The binder covered a patch of the Sharonstreetvirus head-tail joining protein made up of the end of a helix, the loop running out of it, and a neighbouring strand and loop. The binder was a nanobody, and both chains are numbered sequentially here, without an antibody scheme. All structures and effects on binding came from prediction, and none was measured at the bench.

Target sequence: MSRLSETKRAARKAMHKGMSVDAVYTPSLGAPLADTLPVRLHNRRRVEGGMGPNGFTELLVTEDRAVFDQDVLNERGITLKAGDTLYVQADGVTYRLMDRDLSDGPLNVYWRLNRI

Starting nanobody: QVQLVESGGGSVQAGGSLRLSCAASGNISSIDAIGWFRQAPGKEREGVAALRLEPERPYYADSVKGRFTVSLDNAKNTVYLQMNSLKPEDTALYYCAARLESGSGYILDPSSYGYWGQGTQVTVSA

Folding the sequences together gives this model.
């Protein structure tokens, strides 16, 4: 196995582990929190087509999810709710928390997002 | 509707202790936190201590950690703030507030709280 192949595999593993970014969290009834929250973003894009009165159209559909560490939320005394927003400087996008998804366990908090 | 009634305020000398009480009544099943806030003349209202009810967990402002303790008596639907080692800078009007399950954000941020008591005065003399 070449050294280049091992390096590429290690980079993929590090990228997946390091997908956490800092977000500015703003509760819907309050000011942005001074300290950022670490969040993992899972961004997916797909194209949906449909027939309308003027023929076939295509829509870009985004499927964005955020994963939070419940221990971090508890330690900081933060409660997330639908309507709260996240600004992610790394991509320049503001997201609104829509609804909480089922999680794989008590430590992960999953949220479906809309871009705003 | 949630009603909150504070009691226990008063005057003490520096180094003294007071215990504030916040009795909650009404539709209390929807409350997810009870917080204590204070406002000195000419200053903004600030969070002092709060208790998240499920799971039960206390939170404290840095200025009061180690001196103040928040606790719950479920049988009486009453939250207490035990204030020890009081300092003149603790002088303020103290409010009890309730946050509903619909609230979000930082638990010591007063903007997430929808129900407020009338306040009880605490005065700490040098």
């Amino acid at each position: 196995m070449s050294r280049l192949s091992e390096t590429k595999r290690a980079a993929r593993k590090a990228m997946h582990k390091g997908m956490s970014v800092d977000a500015v969290y703003t509760p819907s009834l309050g000011a942005p929190l001074a300290d950022t929250l670490p969040v993992r973003l899972h961004n997916r894009r797909r194209v949906e087509g449909g027939m309308g009165p003027n023929g076939f159209t295509e829509l870009l559909v985004t499927e964005d999810r955020a994963v939070f560490d419940q221990d971090v939320l508890n330690e900081r005394g933060i409660t997330l709710k639908a309507g709260d927003t996240l600004y992610v400087q790394a991509d320049g996008v503001t997201y609104r928390l829509m609804d909480r998804d089922l999680s794989d366990g008590p430590l992960n908090v999953y949220w479906r997002l809309n871009r705003i | 509707q949630v009603q909150l009634v504070e009691s226990g305020g008063g005057s003490v000398q520096a180094g003294g202790s007071l215990r504030l009480s916040c009795a909650a009544s009404g539709n209390i099943s929807s409350i997810d936190a009870i917080g204590w806030f204070r406002q000195a003349p000419g200053k903004e209202r600030e969070g002092v201590a709060a208790l998240r009810l499920e799971p039960e967990r206390p939170y404290y402002a840095d200025s009061v950690k180690g001196r103040f303790t928040v606790s719950l008596d479920n049988a009486k639907n009453t939250v207490y703030l035990q204030m020890n080692s009081l300092k003149p800078e603790d002088t303020a009007l103290y409010y009890c507030a309730a946050r509903l399950e619909s609230g979000s954000g930082y638990i010591l941020d007063p903007s997430s709280y929808g129900y407020w008591g009338q306040g009880t005065q605490v005065t700490v003399s040098a």

Every swap was made in the binder, and each mutant was compared with the parent, meaning the best design up to that point.

The first mutant was E101R/G105I/Y106Q, in CDR3. The E101 backbone had hydrogen-bonded to target K81, the G105 backbone had bonded to target Y25 and T79, and Y106 had rested on target L33. With these swaps, recognition was predicted to deteriorate sharply. No reliable pose emerged, so no single swap could be blamed, and the starting design remained the parent.

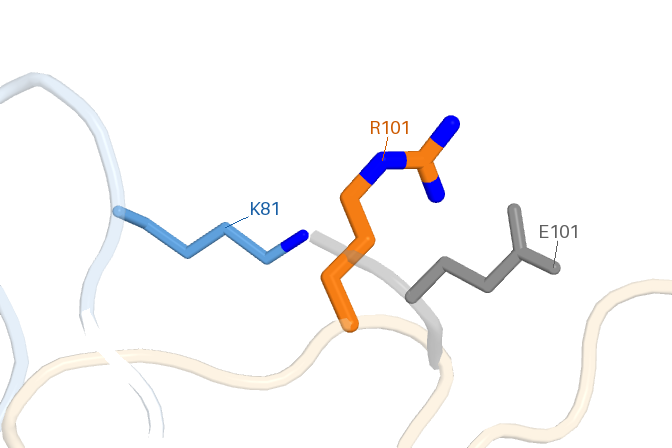
E101R is overlaid on the parent's pose near target K81, with the old side chain gray, the new one orange and the target blue. These views use one predicted model apiece and draw its polar contacts as dashes; some don't hold up in repeat predictions, and the text doesn't count them.

S111P changed a CDR3 serine that only grazed target L29 and G30. This mutant was expected to bind more avidly than the parent, and it replaced it. Proline grazed the same residues, so the contacts offered no explanation, though its ring may have stiffened the loop in a useful shape.

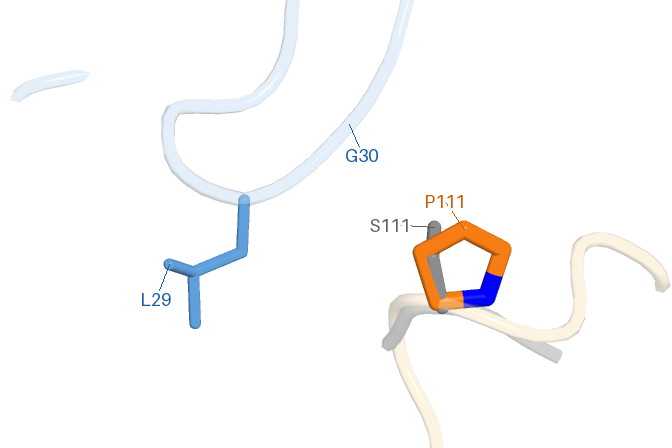
S111P is shown beside target L29 and G30.

G103A/Y106Q/G114A also lay in CDR3. G103 had brushed target T79 and K81, Y106 had leaned on target L33 and R76, and G114 had made no lasting contact. As I read the prediction, this was a gain for binding, and all three swaps were kept. Q106 lay against target L33 and I78 and hydrogen-bonded to the target's R76 backbone, while binder R52 lost its bond to target N74. A flexible amide plausibly suited that exposed backbone, although the alanines, which added no contacts, could have helped by restraining the loop.

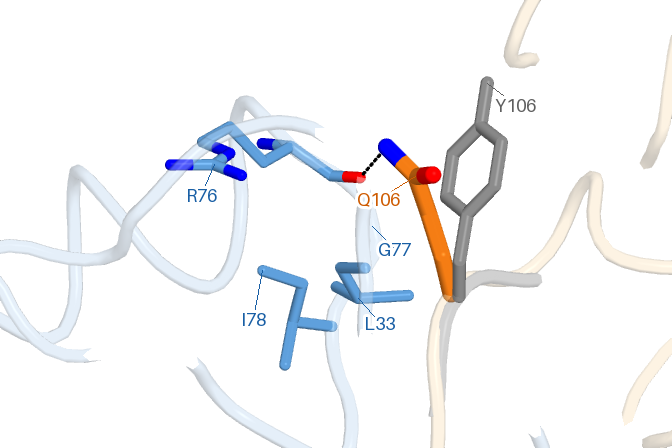
Y106Q is shown among target L33, R76, G77 and I78.

S104G removed a CDR3 side chain that sat against target K81 and hydrogen-bonded to target D84. It was worth a look because predicted binding hardly moved, and the parent stayed. Glycine only skimmed target T79 and K81, and binder G105 lost its bond to target Y25. Apparently those contacts were dispensable, or backbone freedom made up for them.

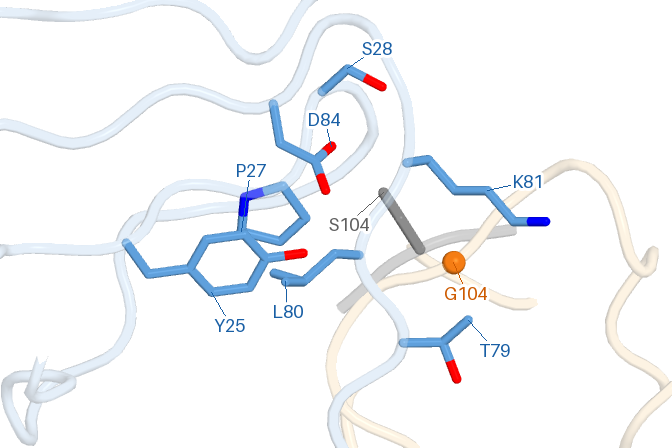
S104G is shown with target residues including Y25, T79, K81 and D84.

Y59F/S104I/G105P altered that serine, the backbone-bonding G105, and CDR2's Y59, which had touched target N74 and G77 and bonded to the N74 backbone. Computed binding came out far weaker than the parent's, with no dependable pose. Phenylalanine lacks the hydroxyl and proline the backbone NH, so lost hydrogen bonds were a plausible cause, as was crowding.

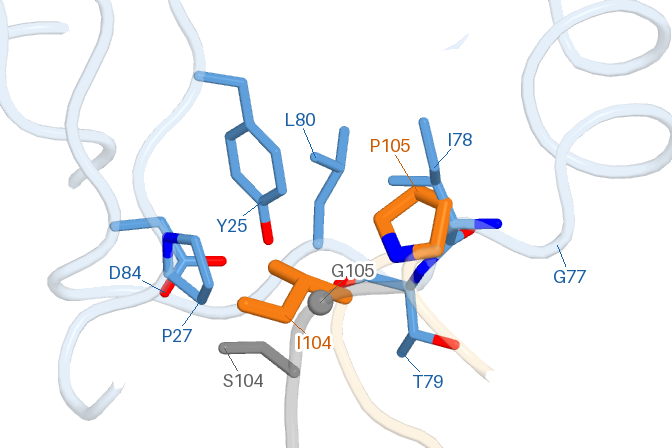
S104I and G105P are overlaid on the parent's pose near target Y25, T79 and D84.

In E56G/R57K/D109Q, CDR2's E56 had had no regular partner, R57 had lain against target N74 and bonded to its backbone, and CDR3's D109 had grazed target L33. Recognition was predicted to continue essentially unaltered, and the swaps were not kept. K57 only brushed target N74 and E75, while the other two positions gained nothing, suggesting that the arginine's bond was not essential.

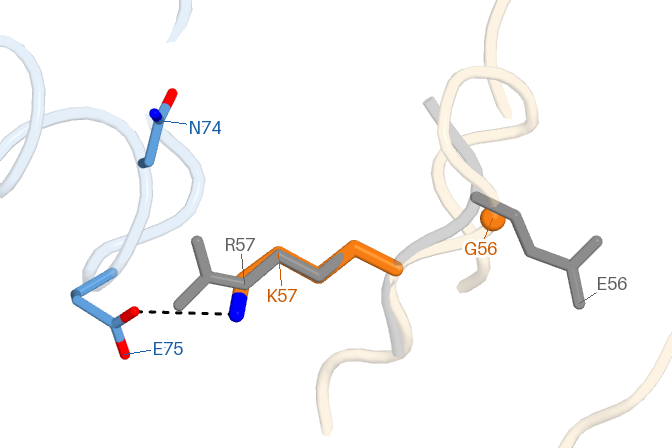
R57K and E56G are shown near target N74 and E75.

R99Y/E101V/G105F replaced three hydrogen-bonding CDR3 residues: R99 had reached target T79, E101 target K81, and G105 target Y25 and T79. The mutant was expected to bind far less avidly than the parent and could not be placed with confidence. I suspected that a ring would not fit where glycine had met the target backbone, but that swap was not isolated.

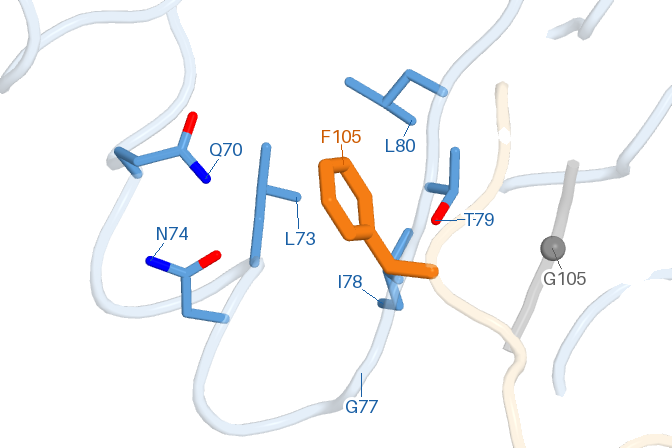
G105F is overlaid on the parent's pose near target L73, N74, I78 and T79.

S104G/D109Q paired two earlier swaps, at the serine touching target K81 and D84 and the aspartate grazing target L33. I read this as a predicted gain for binding, and it became the parent. Q109 hydrogen-bonded to the target's A31 backbone, and binder P111 settled onto target G30. The serine's contacts largely went, as did those of binder R99, G105 and Q106 with target T79, Y25 and I78, respectively. Since S104G alone had been neutral, D109Q made the difference here. It had formed no such bond in the earlier mutant that retained S104, so glycine may have let the loop shift into reach.

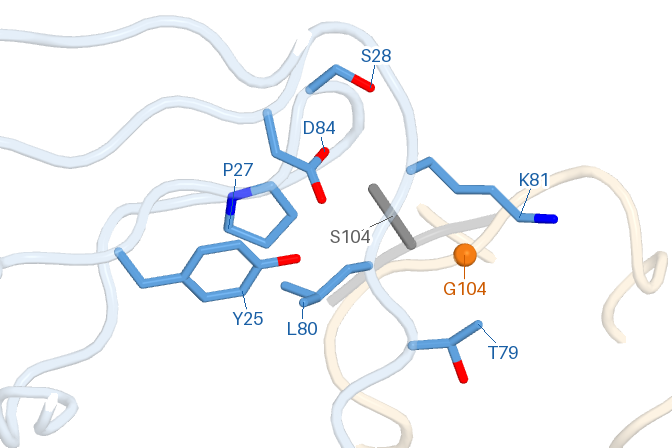
S104G is shown near target Y25, P27, T79, K81 and D84.

Before R57K/S102G/P111V, R57 had rested on target N74, CDR3's S102 had skimmed target K81, and P111 had sat on target G30. Modelled binding came out weaker than the parent's. K57 formed a salt bridge with target E75, the G102 backbone bonded to target K81, and V111 met target L29. However, binder R52 lost the bond it had by then made to target T79, and E101 lost its bond to target K81. Those losses, or a looser loop, perhaps outweighed the new contacts.

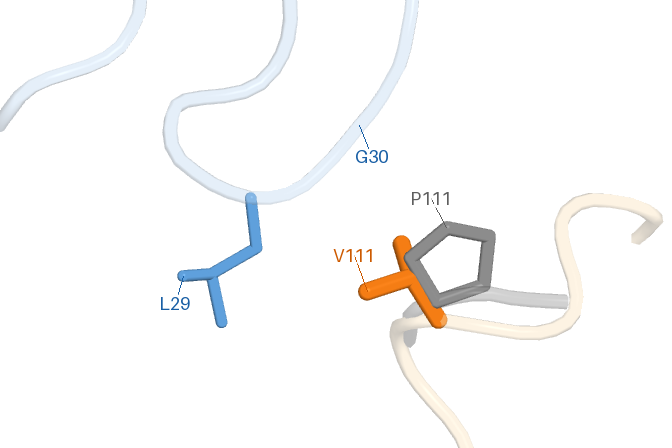
P111V is shown beside target L29 and G30.

S102D/Q109D changed the serine near target K81 and the glutamine bonded to target A31. Recognition was predicted to deteriorate greatly. D102 merely brushed target K81, and D109 lost the A31 bond, only skimming target P27, G30 and L33. Binder R57 regained its bond to the target's N74 backbone. Aspartate is shorter than glutamine and its side chain cannot donate to a carbonyl, which probably explained part of the loss.

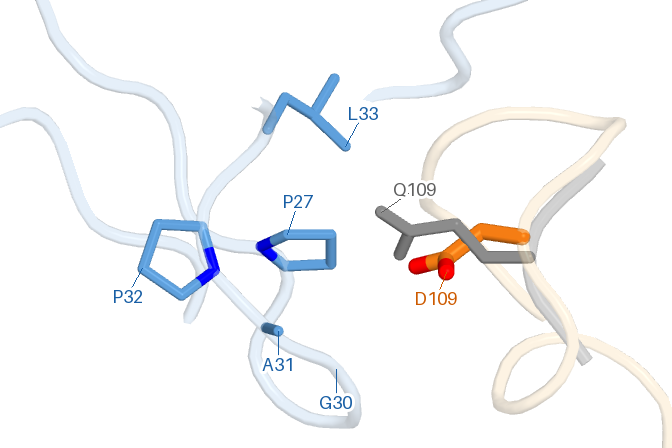
Q109D is shown with target P27, G30, A31, P32 and L33.

Q106V/Q109H/P111Y replaced the glutamines bonded to the backbone of target R76 and A31, along with the proline on target G30. This binder was expected to hold the target much less avidly than the parent. V106 and Y111 still lay against target L33 and G30, respectively, but both hydrogen bonds vanished, suggesting that packing alone was insufficient.

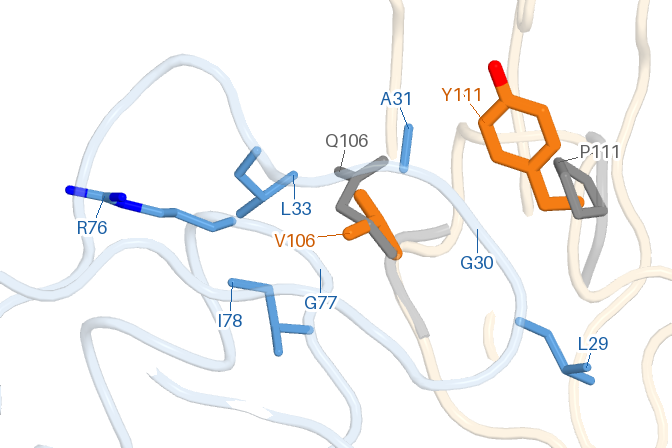
Q106V and P111Y are shown near target L29, G30, L33 and R76.

G105I/S112F changed CDR3 residues that had bonded to the backbone of target T79 and L29, respectively. To my eye, the prediction was a heavy loss for binding. There was no trustworthy pose to inspect, but branched isoleucine may have held the backbones apart, and phenylalanine had no hydroxyl to offer.

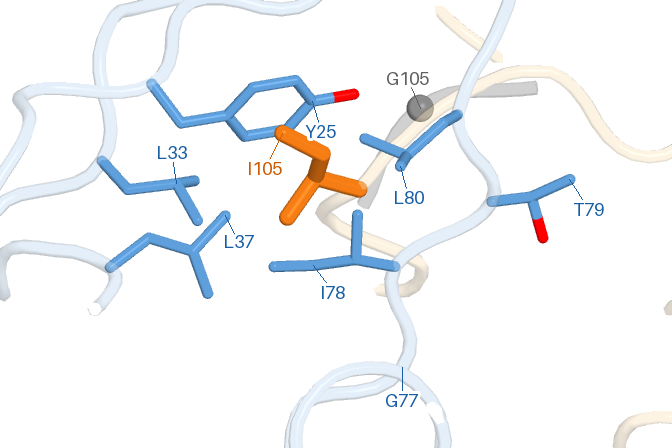
G105I is overlaid on the parent's pose near target Y25, L33, I78 and T79.

In G104Y/Q106Y, the glycine had lightly touched target T79 and K81, and the glutamine had engaged target L33 and R76. The pair merited a look because it badly impaired predicted binding. Y104 spread across target T79, L80 and K81, while Y106 kept target L33 but lacked the R76 bond. Binder R52, Y59 and E101 also lost contacts with target T79, N74 and K81, respectively, as though the rings had displaced the surrounding interface.

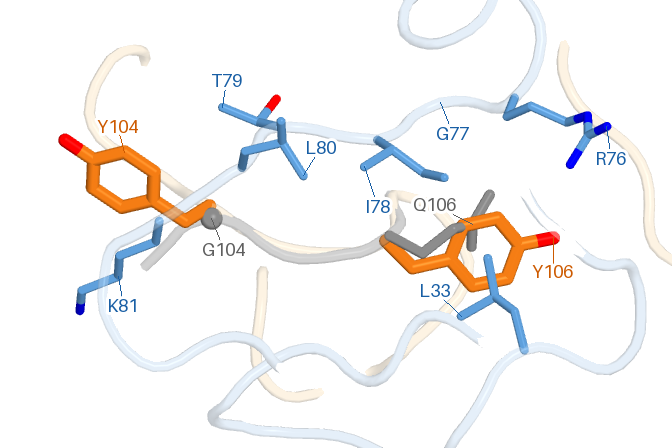
Q106Y and G104Y are shown with target L33, R76, T79, L80 and K81.

R52G/E101Q/G104D altered the CDR2 arginine bonded to target T79, the glutamate whose backbone held target K81, and the glycine near both. Computed binding came out far weaker than the parent's, without a credible pose. Removing the arginine's reach or putting charge at 104 could each have contributed.

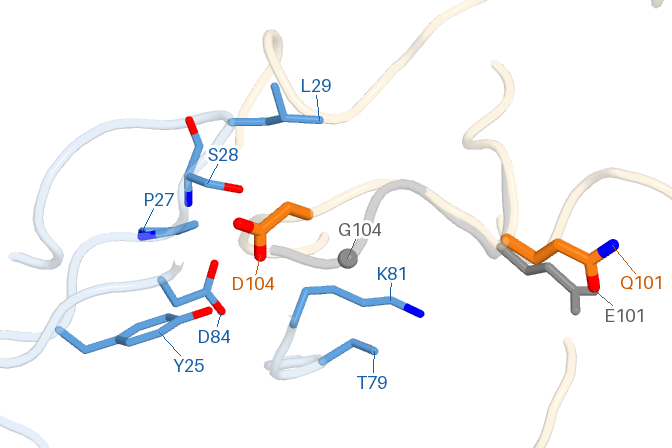
E101Q and G104D are overlaid on the parent's pose near target T79, K81 and D84.

A103M/G104D/I107L involved A103, which had grazed target L29 and K81, G104 beside target T79 and K81, and I107, which had nestled against target G77 and paired with its backbone. Recognition was predicted to fall off steeply, and no pose was convincing. Aspartate may have been repelled by target D84, though the other swaps could equally have disturbed the loop.

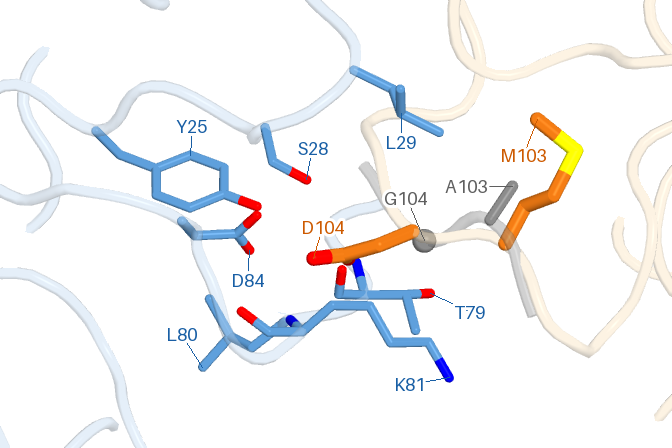
G104D and A103M are overlaid on the parent's pose near target L29, T79, K81 and D84.

The best design overall was the parent established by S104G/D109Q, carrying G103A/S104G/Y106Q/D109Q/S111P/G114A relative to the start. It was predicted to bind far better than the starting nanobody, with moderate confidence in the modelled interface.

Final nanobody: QVQLVESGGGSVQAGGSLRLSCAASGNISSIDAIGWFRQAPGKEREGVAALRLEPERPYYADSVKGRFTVSLDNAKNTVYLQMNSLKPEDTALYYCAARLESAGGQILQPPSYAYWGQGTQVTVSA

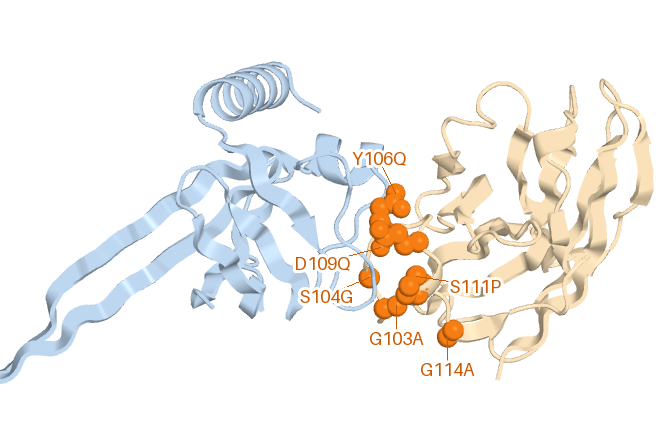
The final complex is shown with the target pale blue, the binder pale orange and the side chains that differ from the start as orange spheres.

What the predictions favored was a binder that hydrogen-bonded to this target's exposed backbone. Binder G105 and I107 paired main chain to main chain with target T79 and G77. Polar side chains on binder Y59, Q106, Q109 and S112 reached the backbone of target N74, R76, A31 and L29, respectively. Around these, binder R52 held target T79, the E101 backbone held target K81, and P111 rested on target G30.

The preferred CDR3 therefore had small residues at 103 and 104, glycine at 105, glutamines at 106 and 109, and proline at 111. The predictions argued against replacing G105, putting bulk or negative charge at 104, or trading the glutamines' hydrogen bonds for packing alone, though each of those warnings came from mutants with several swaps.